Nanobody variants against a GntR-family transcriptional regulator

The starting design is a 125-residue nanobody (VHH), numbered sequentially along its chain and modelled against a GntR-family transcriptional regulator from Oscillospiraceae.

Target sequence: MINIDLTGRVPIYEQICNGFAELIGNGALQENDKLPGARTLAKELGLNPNTVAKAYSRLEHDGIIYSVAGKGCFVAKQKGHIERKLFEDFDAAASAALRAGVTVVELKDRLDALQKEDNK

Starting design: EVQLVESGGGLVEAGGSLRLSCVASGLTLGNRAMAWFRQVPGQEREFVSHIRWSNGHTYYADSVKGRFTISRDNAKNAMYLQMNELKPDDTAVYYCAAPREETTSPLFISQYGFWGQGTQVTVSS

Structure prediction before any mutation:
Amino acid sequence: MINIDLTGRVPIYEQICNGFAELIGNGALQENDKLPGARTLAKELGLNPNTVAKAYSRLEHDGIIYSVAGKGCFVAKQKGHIERKLFEDFDAAASAALRAGVTVVELKDRLDALQKEDNK
Amino acid sequence: EVQLVESGGGLVEAGGSLRLSCVASGLTLGNRAMAWFRQVPGQEREFVSHIRWSNGHTYYADSVKGRFTISRDNAKNAMYLQMNELKPDDTAVYYCAAPREETTSPLFISQYGFWGQGTQVTVSS
């Protein structure tokens, strides 16, 4: 499920966050799924509870999960966050192309070509 | 009273197939997932596969993906696990499980509150 590399340089709490993001992205975790409490998940993963709590705080701060007092943590609606990341990357690339002299018409034509490739 | 009853375990040669069944009673599945877990003596229970009852979405552990197929029969309140290309490493007690709460994430063993008695699967080399 969530694979932790204790020998790597990536902080464990960041590995937990990346693991949750992957499970959400592939549909294994879905909107409004209730997550185990941080202490329970830490026991299940063999990790320090404070490390899991840090991961949950980061996920909540990023809007990937949400908390309900007395009820626990839940997977948040992901449409806005995934789209925002994709649009940030797209906007950065499109802006760079425009600064380099690529016209809006050329960018639109490339989008049409990419759509045709997806439909194959 | 909630009961999950597994059947279909047995002895099979490597490369063979088995089909496990789990019948649930006393429980409205609704938005719950149902799952298969397995346990080798001396080890903790391992997730195998789940199916979400409401929409049929399935998920598999990497070790069984492509070989195992989970399915359901809504009319019989039953879940199945078709196990093909069995390996000695698949030898375990297989458990049917369901979460206590309908919205509980179906990936984490701690979220499952209803368990069957288990059925033994033994794969000989």

The binder's CDR3 runs along a target loop, where Thr103 and Ser105 form backbone hydrogen bonds with the target's Lys34 and Glu101 forms a salt bridge with its side chain. Further along CDR3, Leu107 and Phe108 lie against a largely hydrophobic surface, while Ile109 and Ser110 hydrogen-bond to the target's helical Glu44. From CDR2, Arg52 pairs with the target's Asp33 and Tyr59 rests on its Met1 and Ala28. All structures and outcomes described here are computed, and none has been tested at the bench. Each trial applies one or more swaps to the running best, initially this design.

1. With p.Ser54Asp and p.Thr104Leu, the binder is predicted to bind about as before. Binder position 54, in CDR2, makes no steady contact as either residue. Leu104 packs against the target's Lys34, which threonine only grazed, but the binder's Glu101 loses its salt bridge to that lysine. Gain and loss may cancel, and neither swap is kept.

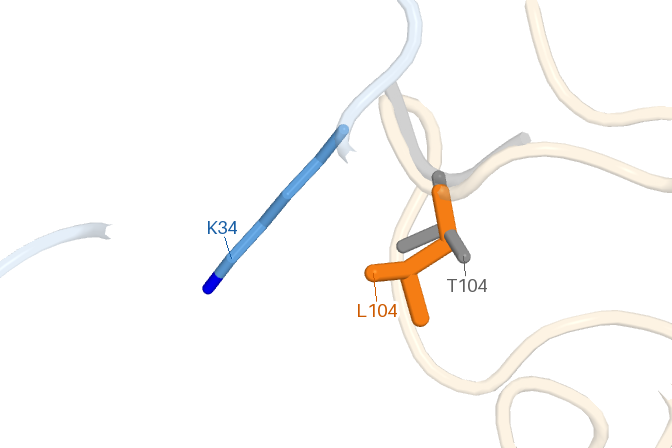
The p.Thr104Leu swap beside target Lys34, with the old side chain gray, the new one orange and target residues blue. Throughout, dashed lines are the polar contacts of just the one model drawn; only those that persist from model to model count as bonds in the text.

2. The computed annotation for p.Phe108Ser is roughly affinity-neutral. The phenyl ring covers the target's Ile2, Phe20, Pro36, Leu41 and Glu44; serine keeps Pro36 and hydrogen-bonds to Glu44. The binder's Glu101 salt bridge is lost, while its His50, Tyr59 and Leu107 shift their packing. The new bond and rearrangement may offset the missing ring. Phe108 stays.

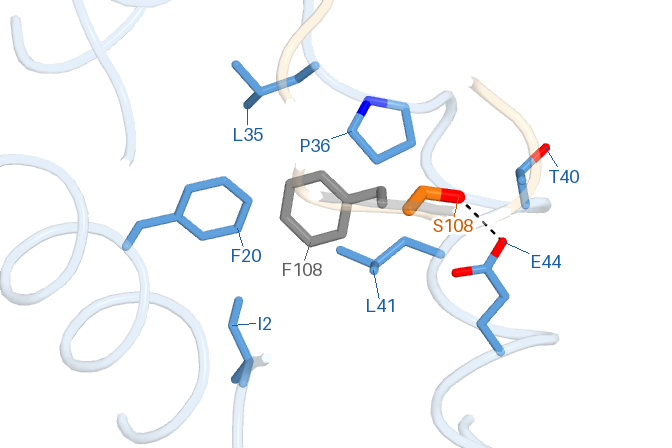
The p.Phe108Ser swap among target Ile2, Phe20, Pro36, Leu41 and Glu44.

3. The binder with p.Arg52Pro is predicted to underperform the running best. Arginine forms a salt bridge with the target's Asp33, hydrogen-bonds to the Ala28 backbone and packs on Gln30. The variant has no reliable pose, but proline can supply neither the charge nor the hydrogen-bond donor and may also distort CDR2. Arg52 is retained.

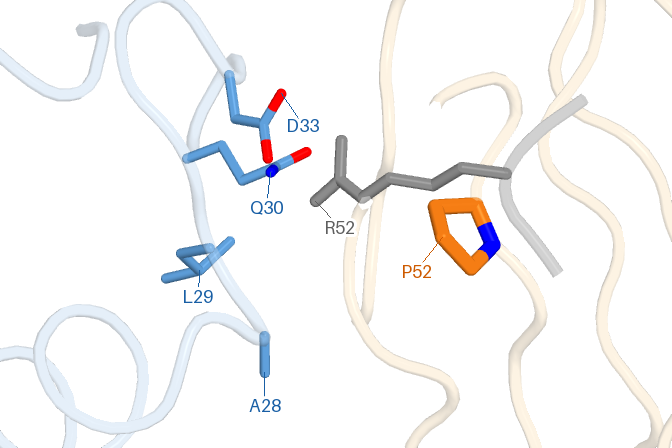
The p.Arg52Pro swap near target Ala28, Gln30 and Asp33.

4. Incorporating p.Ser105Lys is expected to reduce affinity sharply. Serine sits against the target's Asp33 while its backbone pairs with Lys34. The lysine variant cannot be placed with confidence; plausibly, its long side chain does not fit where the backbones run so close. The swap is dropped.

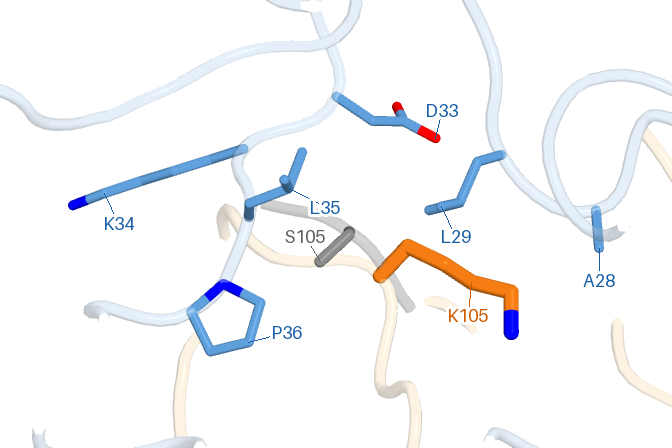
The p.Ser105Lys swap beside target Asp33, Lys34 and Leu35.

5. The p.Leu107Val mutant should, by prediction, bind more avidly than the running best. Leucine touches the target's Met1, Leu23, Ala28 and Leu29, whereas valine keeps only Ala28 and Leu29, and the binder's Gln111 loses its hydrogen bond to the target's Lys34 backbone. These losses do not explain the gain, though a compact, branched side chain may seat the loop more comfortably. This variant becomes the running best.

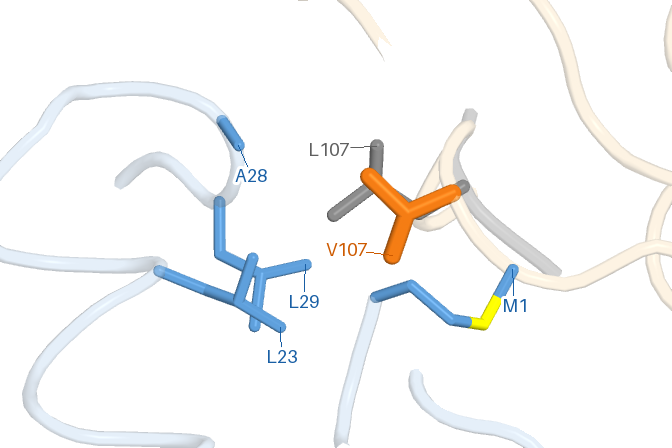
The p.Leu107Val swap against target Met1, Leu23, Ala28 and Leu29.

6. Once p.Thr104Ile and p.Pro106His are introduced, the modelled binder holds the target more loosely. Ile104 packs on the target's Lys34, but His106 gives up proline's glancing contact with Ala28 and Asp33, and the binder's Ser105 loses a hydrogen bond to the target's Lys34 backbone. Either swap could be responsible, and both are discarded.

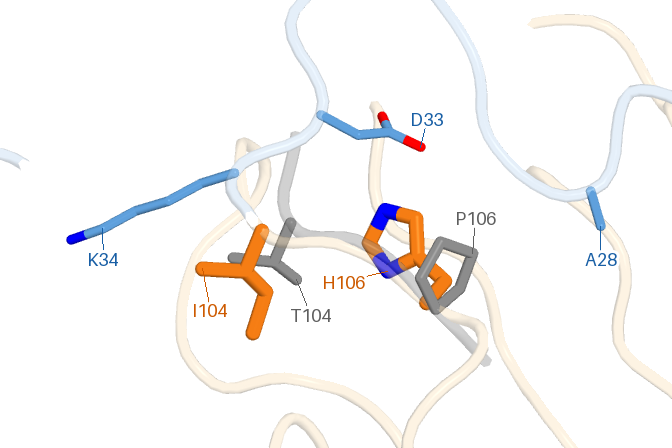
The p.Thr104Ile and p.Pro106His swaps near target Ala28, Asp33 and Lys34.

7. The predicted annotation for p.Tyr59Lys is affinity-reducing. Tyrosine packs on the target's Ala28, while lysine only brushes Ala28 and Asn26. Contacts in CDR3 are both gained and lost. A flexible, charged chain probably covers this uncharged spot less well than a flat ring, and Tyr59 stays.

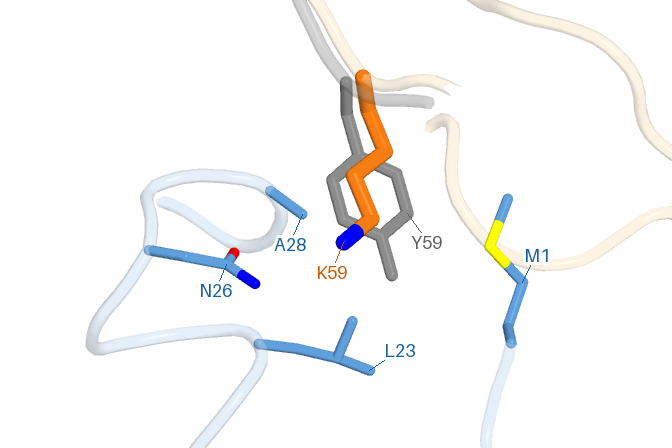
The p.Tyr59Lys swap beside target Asn26 and Ala28.

8. The binder with p.Pro106Ala roughly matches the running best in predicted affinity. Proline's faint contacts with the target's Ala28 and Asp33 disappear, while the binder's Ser105 gains packing on Asp33 and its Gln111 regains the bond to the target's Lys34 backbone. The proline ring thus seems dispensable, but the swap offers no advantage and is not kept.

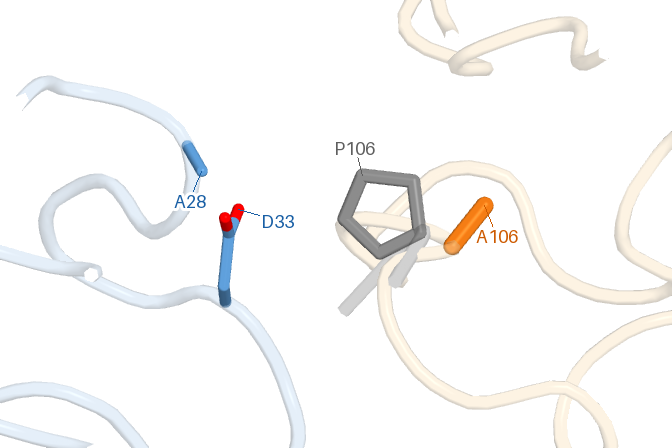
The p.Pro106Ala swap near target Ala28 and Asp33.

9. Incorporating p.Ile109Val is expected to leave affinity about the same. Both residues pack on the target's Glu44 and hydrogen-bond to it through their backbone, an interaction that should depend little on isoleucine's extra carbon. The running best is unchanged.

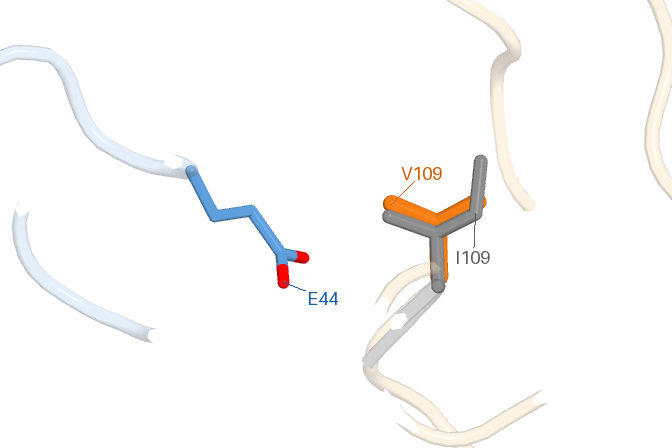
The p.Ile109Val swap beside target Glu44.

10. The mutant combining p.Thr103Gln and p.Thr104Gln is modelled as binding more avidly than the running best. Gln103 preserves the backbone pairing with the target's Lys34, and Gln104 packs on that lysine. The binder's Ser105 trades a hydrogen bond to the Lys34 backbone for packing on Asp33, and its Val107 reaches the target's Leu23. Leucine and isoleucine at 104 also packed on Lys34 in variants that brought no gain, so that contact alone is an unlikely explanation. Both swaps are carried forward, with neither singled out.

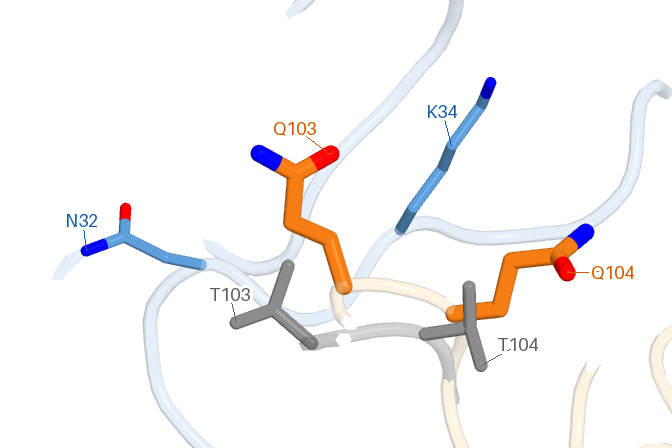
The p.Thr103Gln and p.Thr104Gln swaps beside target Asn32 and Lys34.

11. With p.Pro99Leu and p.Ser105Asp in place, the binder is predicted to bind more tightly. Binder position 99 has no steady target contact before or after. Asp105 keeps the backbone pairing with the target's Lys34 and extends serine's packing from Asp33 to Leu29 and Leu35, although the binder's Gln104 leaves Lys34. Aspartate may fill the space better while remaining short, but Leu99 could also help by reshaping CDR3. Both enter the running best.

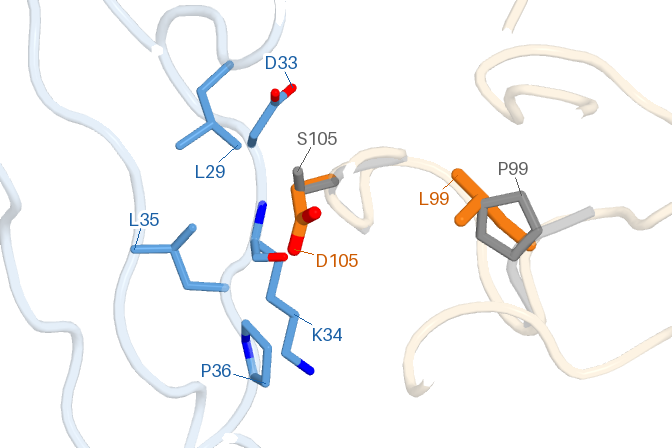
The p.Ser105Asp swap, made with p.Pro99Leu, near target Leu29, Asp33, Lys34 and Leu35.

12. The computed annotation for p.Ser110Tyr is strongly affinity-reducing. Serine hydrogen-bonds to the target's Glu44 through both backbone and side chain, whereas tyrosine merely leans on it. The binder also loses the Ile109 bond to Glu44, the Glu101 salt bridge and the packing of Asp105 on the target's Leu35. The bulky ring appears to push the loop off the carboxylate, and Ser110 stays.

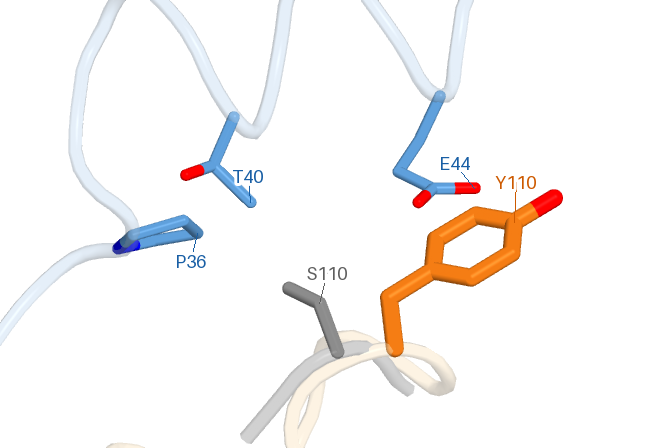
The p.Ser110Tyr swap near target Pro36, Thr40 and Glu44.

13. The binder with p.Phe108Leu falls far short of the running best in predicted affinity. No dependable pose emerges to replace the ring's packing on the target's Ile2, Phe20, Pro36, Leu41 and Glu44. Size alone cannot explain this, since serine was tolerated in an earlier design. Leucine may fail because it offers neither the flat ring nor serine's hydrogen bond. Phe108 is retained.

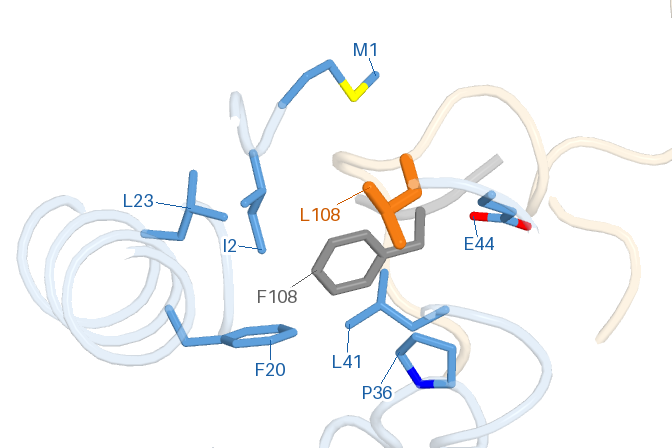
The p.Phe108Leu swap among target Ile2, Phe20, Pro36, Leu41 and Glu44.

14. Incorporating p.Tyr59His should barely alter computed affinity. In the running best, tyrosine packs on the target's Met1, Asn26 and Ala28 and hydrogen-bonds to Asn26. Histidine keeps only the Ala28 contact, suggesting that a ring on that alanine is sufficient. The swap is not adopted.

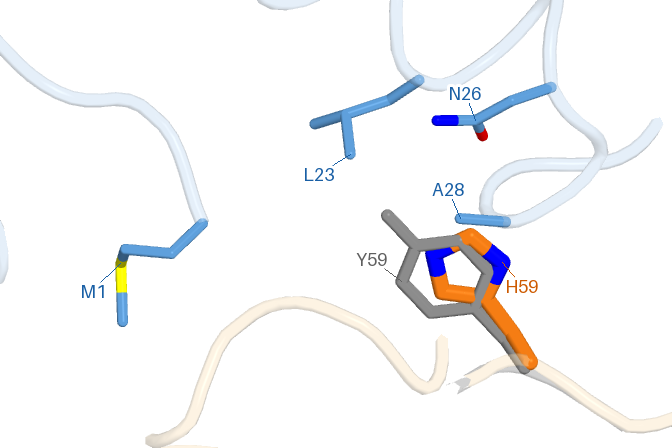
The p.Tyr59His swap near target Met1, Asn26 and Ala28.

15. The p.Tyr59Asp mutant is expected to bind much less avidly than the running best. Its pose is too uncertain to show what replaces tyrosine's contacts with the target's Met1, Asn26 and Ala28. Taken with lysine and histidine, the result suggests that this site prefers a largely neutral ring to a charge of either sign. Tyr59 remains.

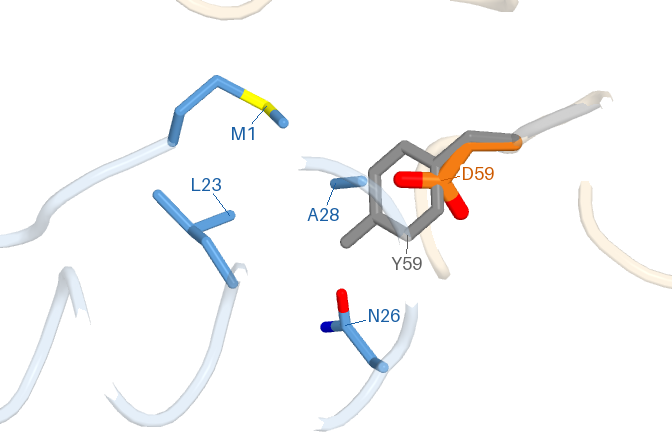
The p.Tyr59Asp swap, laid onto the earlier design's pose, near target Met1, Asn26 and Ala28.

16. Once p.Asp105Phe is made, the modelled binder binds far more loosely. Phenylalanine keeps aspartate's contacts and also reaches the target's Phe20, Pro36 and Val75. However, the binder's Val107 comes away from the target's Met1 and Leu23, and its Tyr59 loses the bond to Asn26. As with lysine, the side chain is probably too large, here gaining contacts at its neighbours' expense. Asp105 stays.

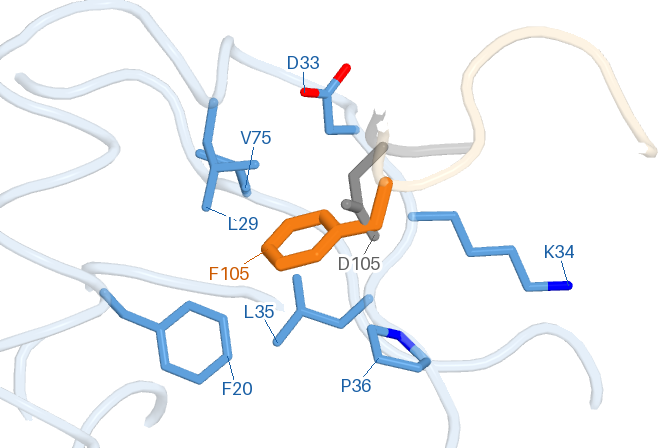
The p.Asp105Phe swap among target Phe20, Leu29, Asp33, Leu35, Pro36 and Val75.

17. The predicted annotation for p.Asp105Ser with p.Val107Leu, both returns to starting residues, is affinity-reducing. Ser105 loses packing on the target's Leu29 and Leu35, while Leu107 touches the same residues as valine. The binder's Tyr59 leaves the target's Asn26, and its Phe108 exchanges Ile2 for Leu35. The result agrees with the earlier gains but does not separate the two swaps. Neither is kept.

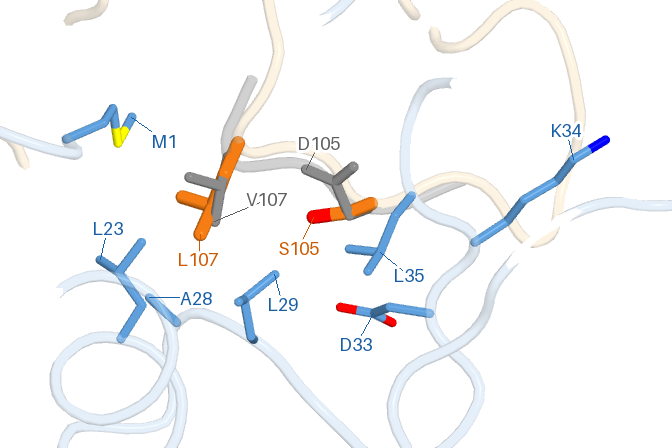
The p.Asp105Ser and p.Val107Leu swaps near target Met1, Leu23, Leu29, Asp33 and Leu35.

The best design overall comes from trial 11 and carries p.Pro99Leu, p.Thr103Gln, p.Thr104Gln, p.Ser105Asp and p.Leu107Val, all in CDR3. It has a confidently modelled interface and is predicted to bind far better than the starting design.

Final design: EVQLVESGGGLVEAGGSLRLSCVASGLTLGNRAMAWFRQVPGQEREFVSHIRWSNGHTYYADSVKGRFTISRDNAKNAMYLQMNELKPDDTAVYYCAALREEQQDPVFISQYGFWGQGTQVTVSS

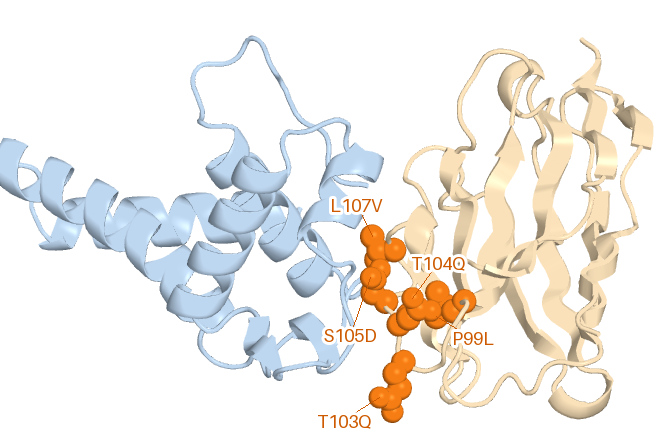
The whole final complex, with the target pale blue, the binder pale orange and side chains that differ from the start as orange spheres.

Against this target, the predictions favor a CDR3 whose backbone pairs with the target's Lys34 through binder positions 103 and 105 and meets its Glu44 through 109 and 110. They favor a short side chain at 105, compact valine at 107 and a small hydrogen-bonding serine at 110. Phenylalanine at 108 suits the target's hydrophobic patch around Phe20 and Leu41, although serine was tolerated earlier. In CDR2, they favor arginine at 52, facing the target's Asp33, and tyrosine or histidine at 59, resting on its Ala28. The glutamines at 103 and 104 are supported only as a pair, as are Leu99 and Asp105, while positions 106 and 109 accept modestly smaller residues. The choices to avoid are bulk at 105 or 110, leucine at 108, proline at 52 and a charged side chain at 59.